Designing a nanobody against a DUF192 domain-containing protein

The surface covered by this nanobody was formed by two stretches of loop on a DUF192 domain-containing protein from Paracoccaceae. Both stretches mixed prolines with charged residues, and the starting nanobody lay across them using its framework as well as its CDR loops. All structures and outcomes here came from scoring predicted interfaces, with nothing measured.

The target sequence: MTILNRVGGAALVCAALFISGEIVRAQSTIGPSTATSQCAADQVLVTVPDGVHGFNVEVADTEQDRARGLMFRERMAADAGMLFVYPDSAPRAFWMRNTLIPLDIIFADAGGTVVSIAANAVPGDETPLPSKGAAQFVLEVNGGVAQRLGITAGHSVLRHRAIPSAQSSFPCVALE

The starting nanobody: EVQLVESGGGLVQAGGSLRLSCVASGITLSKDILAWYRQPPGNERDWVATIYKETTSYADSVKGRFTVSRDNAKNTLYLQMNSLEPEDTATYYCWDNKYKIWGQGTLVTVSS

Computed backbone of the complex, before any changes:
């Protein structure tokens, strides 16, 4: 098993292995600003059985931004998404009102572990899509992506700067 | 003040039926996304059913046995539970998504 990815750059590391614990997992006792240096504000990583996948995200962390979400977007790049950040863990319900592209809606708990997925949500459909457990983070990506990449409830874990390291099995840990 | 109060739980034999009620005060339920969740002993709360306007949805484990409904005149959410199984034993909670509130819960025990 080669850990070349530790040196070979982020893209190969994300695709190959978990991982090199040295750059990504280095022990840190320093505050939030150091932890954030290891996770970019605009990137979410997601674990799957055979590796890790990355998404370039906009973050919705106010009531207004969360309510708008991806409404009116006519397209989204294959590796793009939106991360919804809530102040607490609770049941969530999403819908596709004013949403023009199909989405996978990935609900995650306070530690970033996926609790349920509303897959291939239909553009314009106002039928509520509930989380099947309490969620604090929600990742929206293009419809069909979760199945294609093997993102599954109970097993996949999101990593992002907003997800507390203490609660995560895949933390943003500062390597300084 | 906004409250949700569940009732109708109790002990029932497998194969039996119960109807749970969730009465709201201080809010009007008619336009809200409403849901039932349940918490089996020693477990986390699991989603059971959701209703919004005329649209309903159910967890796979209860489809065909449970029916969620709403009576707007009584400001009440219902869960009709038929063909109950021991695995349905749990505390049942109603949830209003707009106000982000739970009821106090009502215990359902299904004996074999």
């Amino acid at each position: 098993m080669t850990i070349l990815n530790r040196v070979g750059g982020a893209a190969l590391v994300c695709a190959a292995l978990f991982i090199s614990g040295e750059i990504v997992r280095a022990q840190s006792t320093i505050g939030p600003s150091t932890a954030t240096s290891q996770c970019a504000a605009d990137q979410v990583l997601v674990t799957v059985p055979d590796g890790v996948h990355g998404f370039n995200v906009e973050v919705a962390d106010t009531e207004q931004d969360r309510a708008r979400g991806l409404m009116f977007r006519e397209r989204m790049a294959a590796d793009a998404g939106m991360l919804f950040v809530y102040p607490d863990s609770a049941p969530r319900a999403f819908w596709m009102r004013n949403t023009l592209i199909p989405l996978d809606i990935i609900f995650a708990d306070a530690g970033g572990t996926v609790v349920s997925i509303a897959a291939n949500a239909v553009p314009g459909d106002e039928t509520p899509l509930p989380s099947k457990g309490a969620a604090q983070f929600v990742l929206e990506v293009n419809g069909g992506v979760a199945q294609r990449l093997g993102i599954t409830a109970g097993h996949s874990v999101l990593r992002h700067r907003a997800i507390p390291s203490a609660q995560s099995s895949f933390p943003c840990v500062a390597l300084e | 003040e906004v409250q949700l109060v569940e009732s109708g739980g109790g002990l029932v034999q497998a194969g039996g039926s119960l109807r749970l009620s969730c009465v709201a005060s201080g809010i009007t339920l008619s336009k809200d996304i409403l849901a039932w969740y349940r918490q089996p002993p020693g477990n986390e709360r699991d989603w059971v059913a959701t209703i919004y306007k005329e649209t309903t949805s159910y967890a796979d484990s209860v489809k065909g046995r449970f029916t969620v409904s709403r009576d707007n005149a009584k400001n009440t959410l219902y869960l009709q539970m038929n063909s109950l199984e021991p695995e349905d034993t749990a505390t049942y909670y109603c949830w209003d998504n707009k106000y982000k509130i739970w009821g106090q819960g009502t215990l359902v025990t299904v004996s074999s």

Numbering is sequential along each chain and follows no antibody scheme. Each trial edited the incumbent, meaning the best binder so far.

Trial 1 was D32->N + I33->A + S57->T. I33, in CDR1, rested against target A93 and P128, while the other two had no steady partner. The variant was inferior by the score and could not be placed confidently. Shortening I33 may have removed useful hydrophobic packing, though that edit was not tested alone.

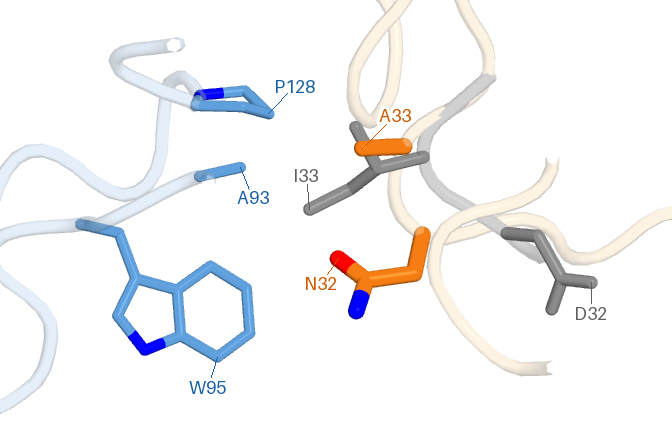
I33->A and D32->N overlaid near target A93, W95 and P128, with old side chains gray, new ones orange and target residues blue. Only one of the repeated predictions is pictured each time, with dashes for its possible hydrogen bonds; the discussion ignores those that don't recur across predictions.

Trial 2 combined K31->G + N97->Y + K98->E. Only N97, in CDR3, reached the target, grazing P91 and A93. The set was predicted to be advantageous and became the incumbent. Y97 packed against target P91, R92 and A93, and binder W95 gained contact with target A90. Since G31 and E98 made no steady contacts, the broad tyrosine ring was the likeliest contributor.

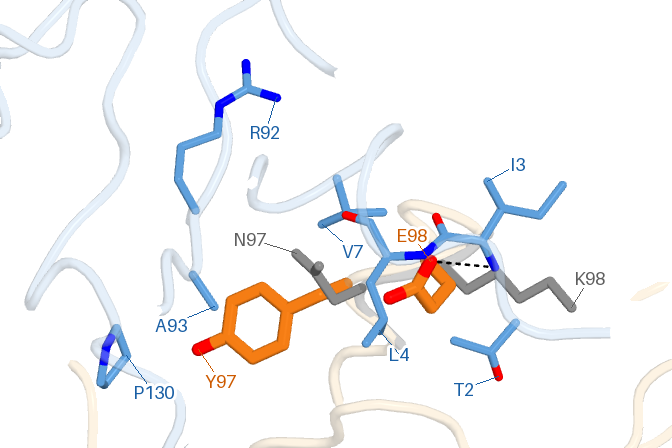
N97->Y and K98->E, with target residues including R92, A93 and P130.

Trial 3 made W95->R + Y99->H in CDR3. The binder's W95 lay against target A90 and P91, whereas Y99 had no regular contact. This pair was predicted to be severely damaging, and no reliable pose emerged. Aromatic rings stack well on proline, so a flexible, charged arginine probably suited this nonpolar spot poorly.

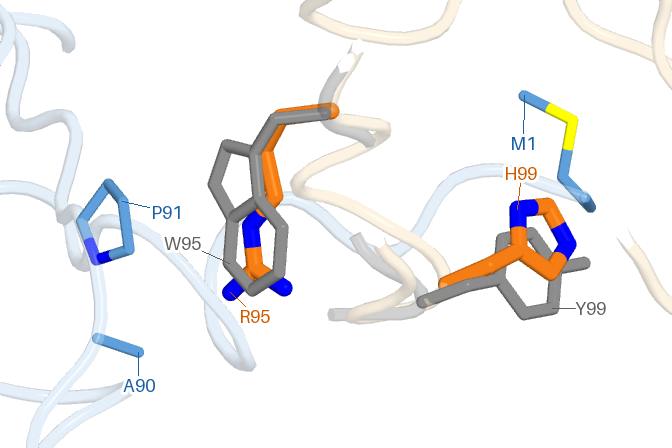
W95->R and Y99->H overlaid near target M1, A90 and P91.

In trial 4, D32->E + Y97->L + Y99->L replaced the ring covering target P91, R92 and A93, plus two residues without steady contacts. By the score, the result was far inferior. Its placement was uncertain, but leucine may have been unable to reproduce the flat face of Y97.

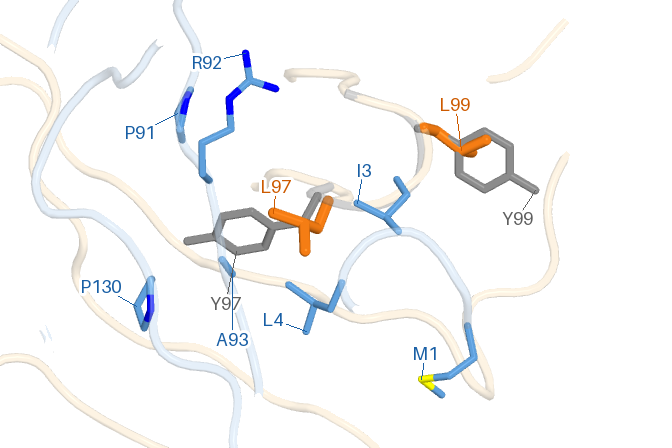
Y97->L and Y99->L, with target residues including P91, R92 and A93.

Trial 5, Y52->L + W95->H, changed two binder aromatics. Y52 in CDR2 touched the target's own W95 and P128, and binder W95 touched target A90 and P91. The edits were predicted to be very damaging and left no dependable pose. Shrinking side chains on both target loops plausibly cost too much packing.

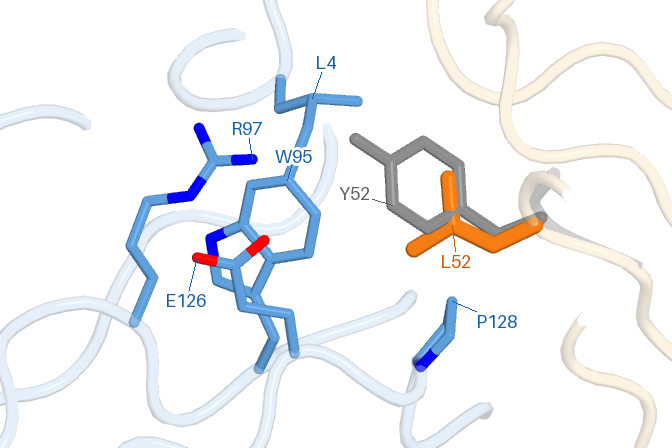
Y52->L overlaid near target W95, R97, E126 and P128.

Trial 6 introduced G31->N + S57->N. G31 had no steady partner, and S57 in CDR2 only brushed target P128 and P130. Superior by the score, this variant took over as incumbent. The asparagines had much the same contacts as their predecessors, although framework D46 now leaned on target K132. The contacts did not clearly explain the gain.

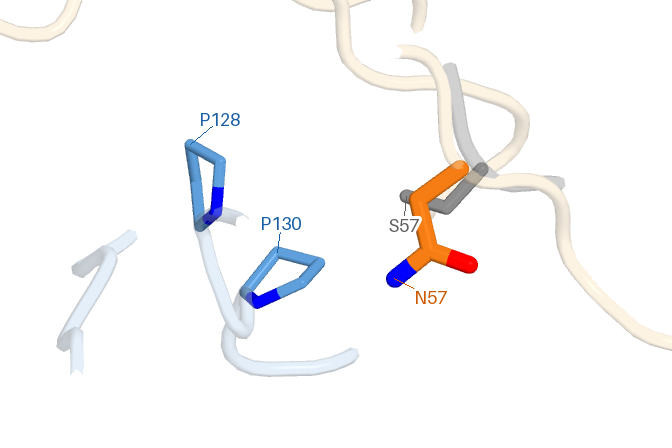
S57->N beside target P128 and P130.

Trial 7 was the single edit N57->Y, at that same light contact with target P128 and P130. It was predicted to be highly damaging, and the binder no longer had a confident placement. There was probably too little room for a large ring.

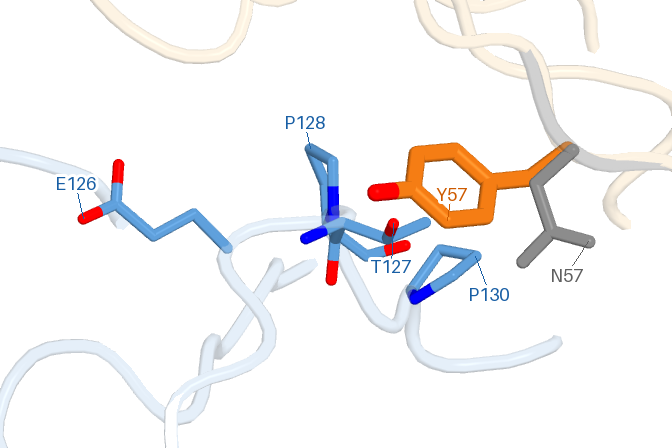
N57->Y overlaid near target E126, T127, P128 and P130.

Trial 8 made T55->R in CDR2, where threonine sat against target T127. The edit was predicted to be advantageous and was carried forward. R55 formed a salt bridge with target D125 and lay along E126 and T127. Binder Y52 gained a hydrogen bond to target R97, and binder N57 one to the backbone of target P128, while the D46 contact with target K132 disappeared. A long, positive side chain apparently reached an acidic patch that threonine could not.

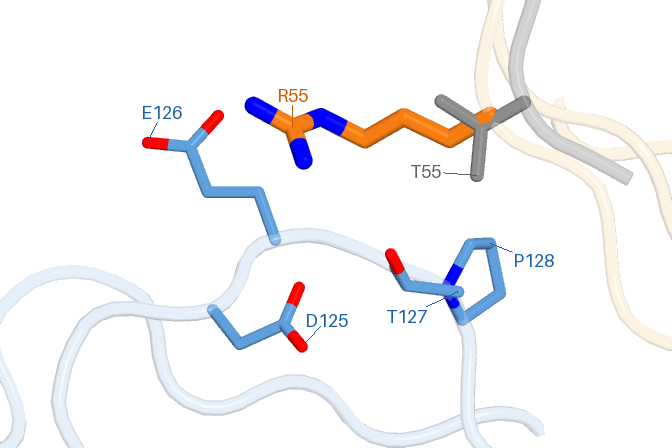
T55->R beside target D125, E126, T127 and P128.

Trial 9, Y97->D, exchanged the ring on target P91, R92 and A93 for a short acid. The variant was inferior by the score. D97 merely skimmed P91 and A93, and a salt bridge between binder K100 and target D88 was lost. Any attraction to target R92 seemingly failed to replace the packing.

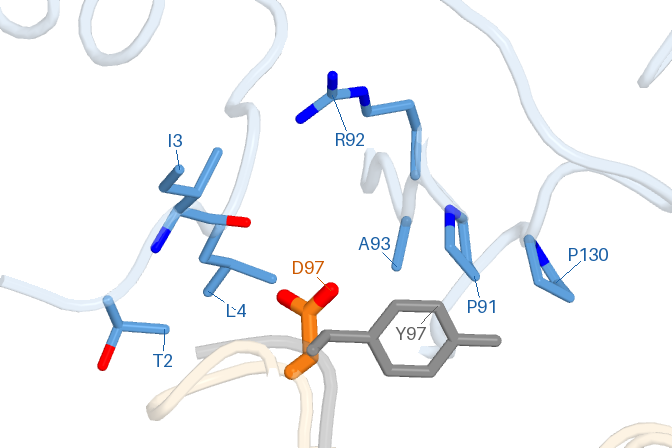
Y97->D, with target residues including P91, R92 and A93.

Trial 10 rewrote CDR2 with Y52->L + R55->Q + N57->F. On the target, Y52 had engaged W95, R97 and P128, R55 had spanned D125 to T127, and N57 had bonded to the P128 backbone. The combination was far inferior by the score, with no trustworthy pose. A lost ring, a lost charge or crowding at position 57 could each have contributed.

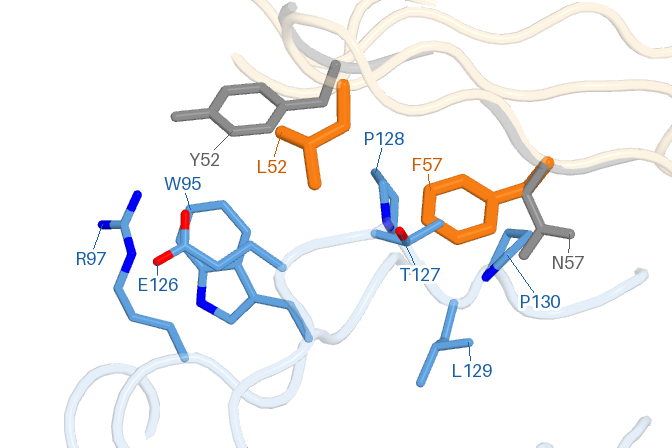
Y52->L and N57->F overlaid near target W95, R97 and E126 through P130.

Trial 11 made T28->I at a CDR1 position with no steady target contact. The change was predicted to be tolerated, scoring about level, so the incumbent stayed. I28 found no partner either, which may explain the neutral result, although the pose shifted and Y52 lost its hydrogen bond to target R97.

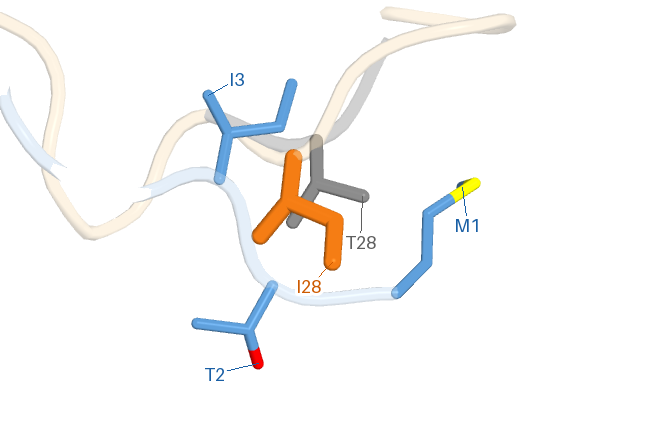
T28->I with target M1, T2 and I3.

In trial 12, N57->P removed the side chain that hydrogen-bonded to the backbone of target P128. Proline was predicted to be tolerated, but did not displace the incumbent. It nestled against target T127 and P128, while binder R55 gained a hydrogen bond to T127 and binder D46 packed and formed a salt bridge with target K132. These contacts may have offset the missing bond.

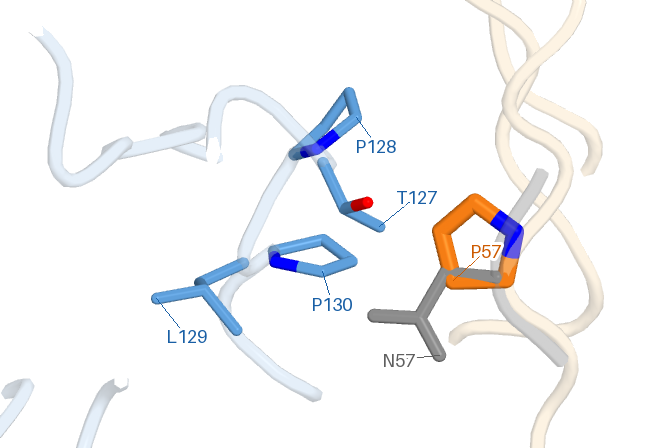
N57->P beside target T127, P128, L129 and P130.

Trial 13 paired I33->A + Y52->N. Both old residues pressed on target P128, and Y52 also met target W95 and R97. The pair was predicted to be strongly damaging, and the complex could not be modelled with confidence. Two smaller side chains probably left P128 poorly covered.

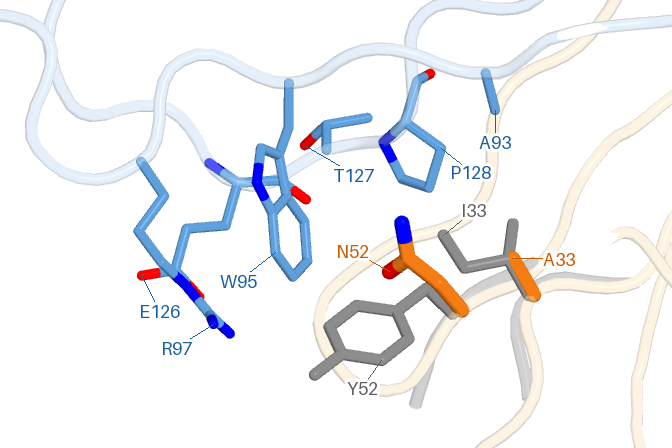
Y52->N and I33->A overlaid near target A93, W95, R97 and P128.

Trial 14, Y52->L + R55->D, altered the same tyrosine and reversed the charge paired with target D125. By the score it was greatly inferior. The pose moved, L52 kept only target P128, D55 had no steady contact, and binder I33 came away from P128. Repulsion from target D125 and E126 likely compounded the loss of the ring.

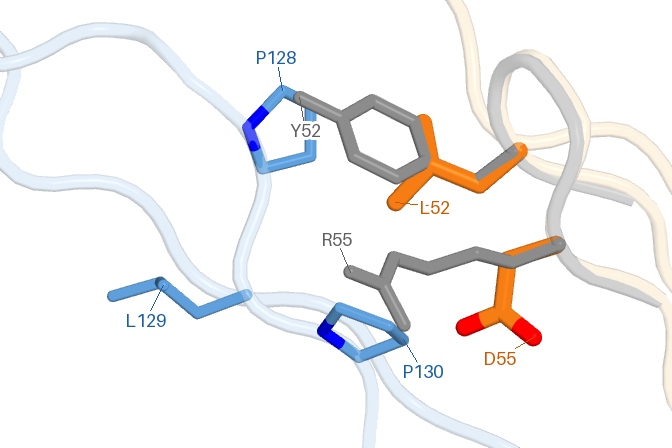
Y52->L and R55->D with target P128, L129 and P130.

Trial 15 applied Y97->S to the tyrosine lying over target P91, R92 and A93. This was predicted to be heavily damaging. Serine made no lasting contact, and the links from binder Y52 to target R97 and from binder K100 to target D88 vanished, although R55 gained a hydrogen bond to target T127. A hydroxyl without the ring was apparently insufficient.

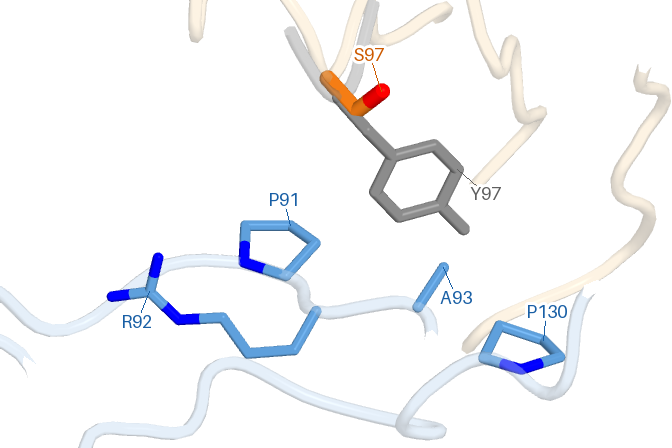
Y97->S with target P91, R92, A93 and P130.

The best design overall came from trial 8. It carried K31->N + T55->R + S57->N + N97->Y + K98->E relative to the start, was far superior to it by the score, and had a confidently predicted interface.

The final sequence: EVQLVESGGGLVQAGGSLRLSCVASGITLSNDILAWYRQPPGNERDWVATIYKERTNYADSVKGRFTVSRDNAKNTLYLQMNSLEPEDTATYYCWDYEYKIWGQGTLVTVSS

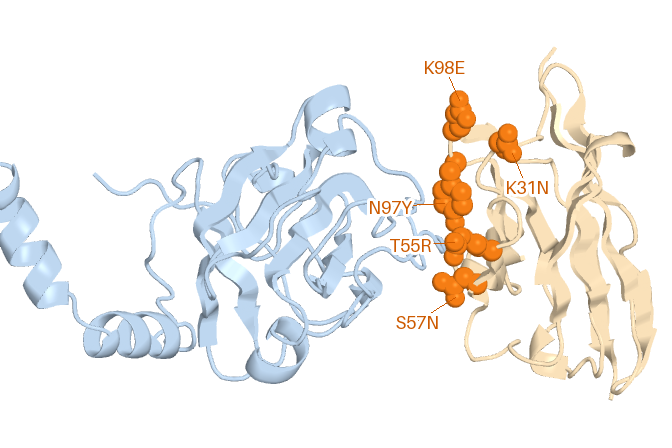
The whole final complex, with the target pale blue, the binder pale orange and side chains that differ from the start as orange spheres.

The predictions favored a binder that covered this target's prolines with large, mostly aromatic side chains. Binder Y37, W95, Y97 and W102 gathered around target P91, while binder I33, T50 and Y52 covered target P128. Framework W47 lay on target P130 and K132, and it and Y37 hydrogen-bonded to the target backbone, though neither was varied. The case for a ring was clearest at binder position 97, because I33, Y52 and W95 were only changed alongside other residues.

Around that core, the predictions favored arginine at binder position 55, facing target D125, and a compact residue such as asparagine or proline at 57. Binder K100 paired with target D88, despite sitting near the like charge of target R92. The changes to avoid were small polar residues at 97, aromatic bulk at 57 and, less certainly, an acid at 55 or smaller side chains at 33, 52 and 95.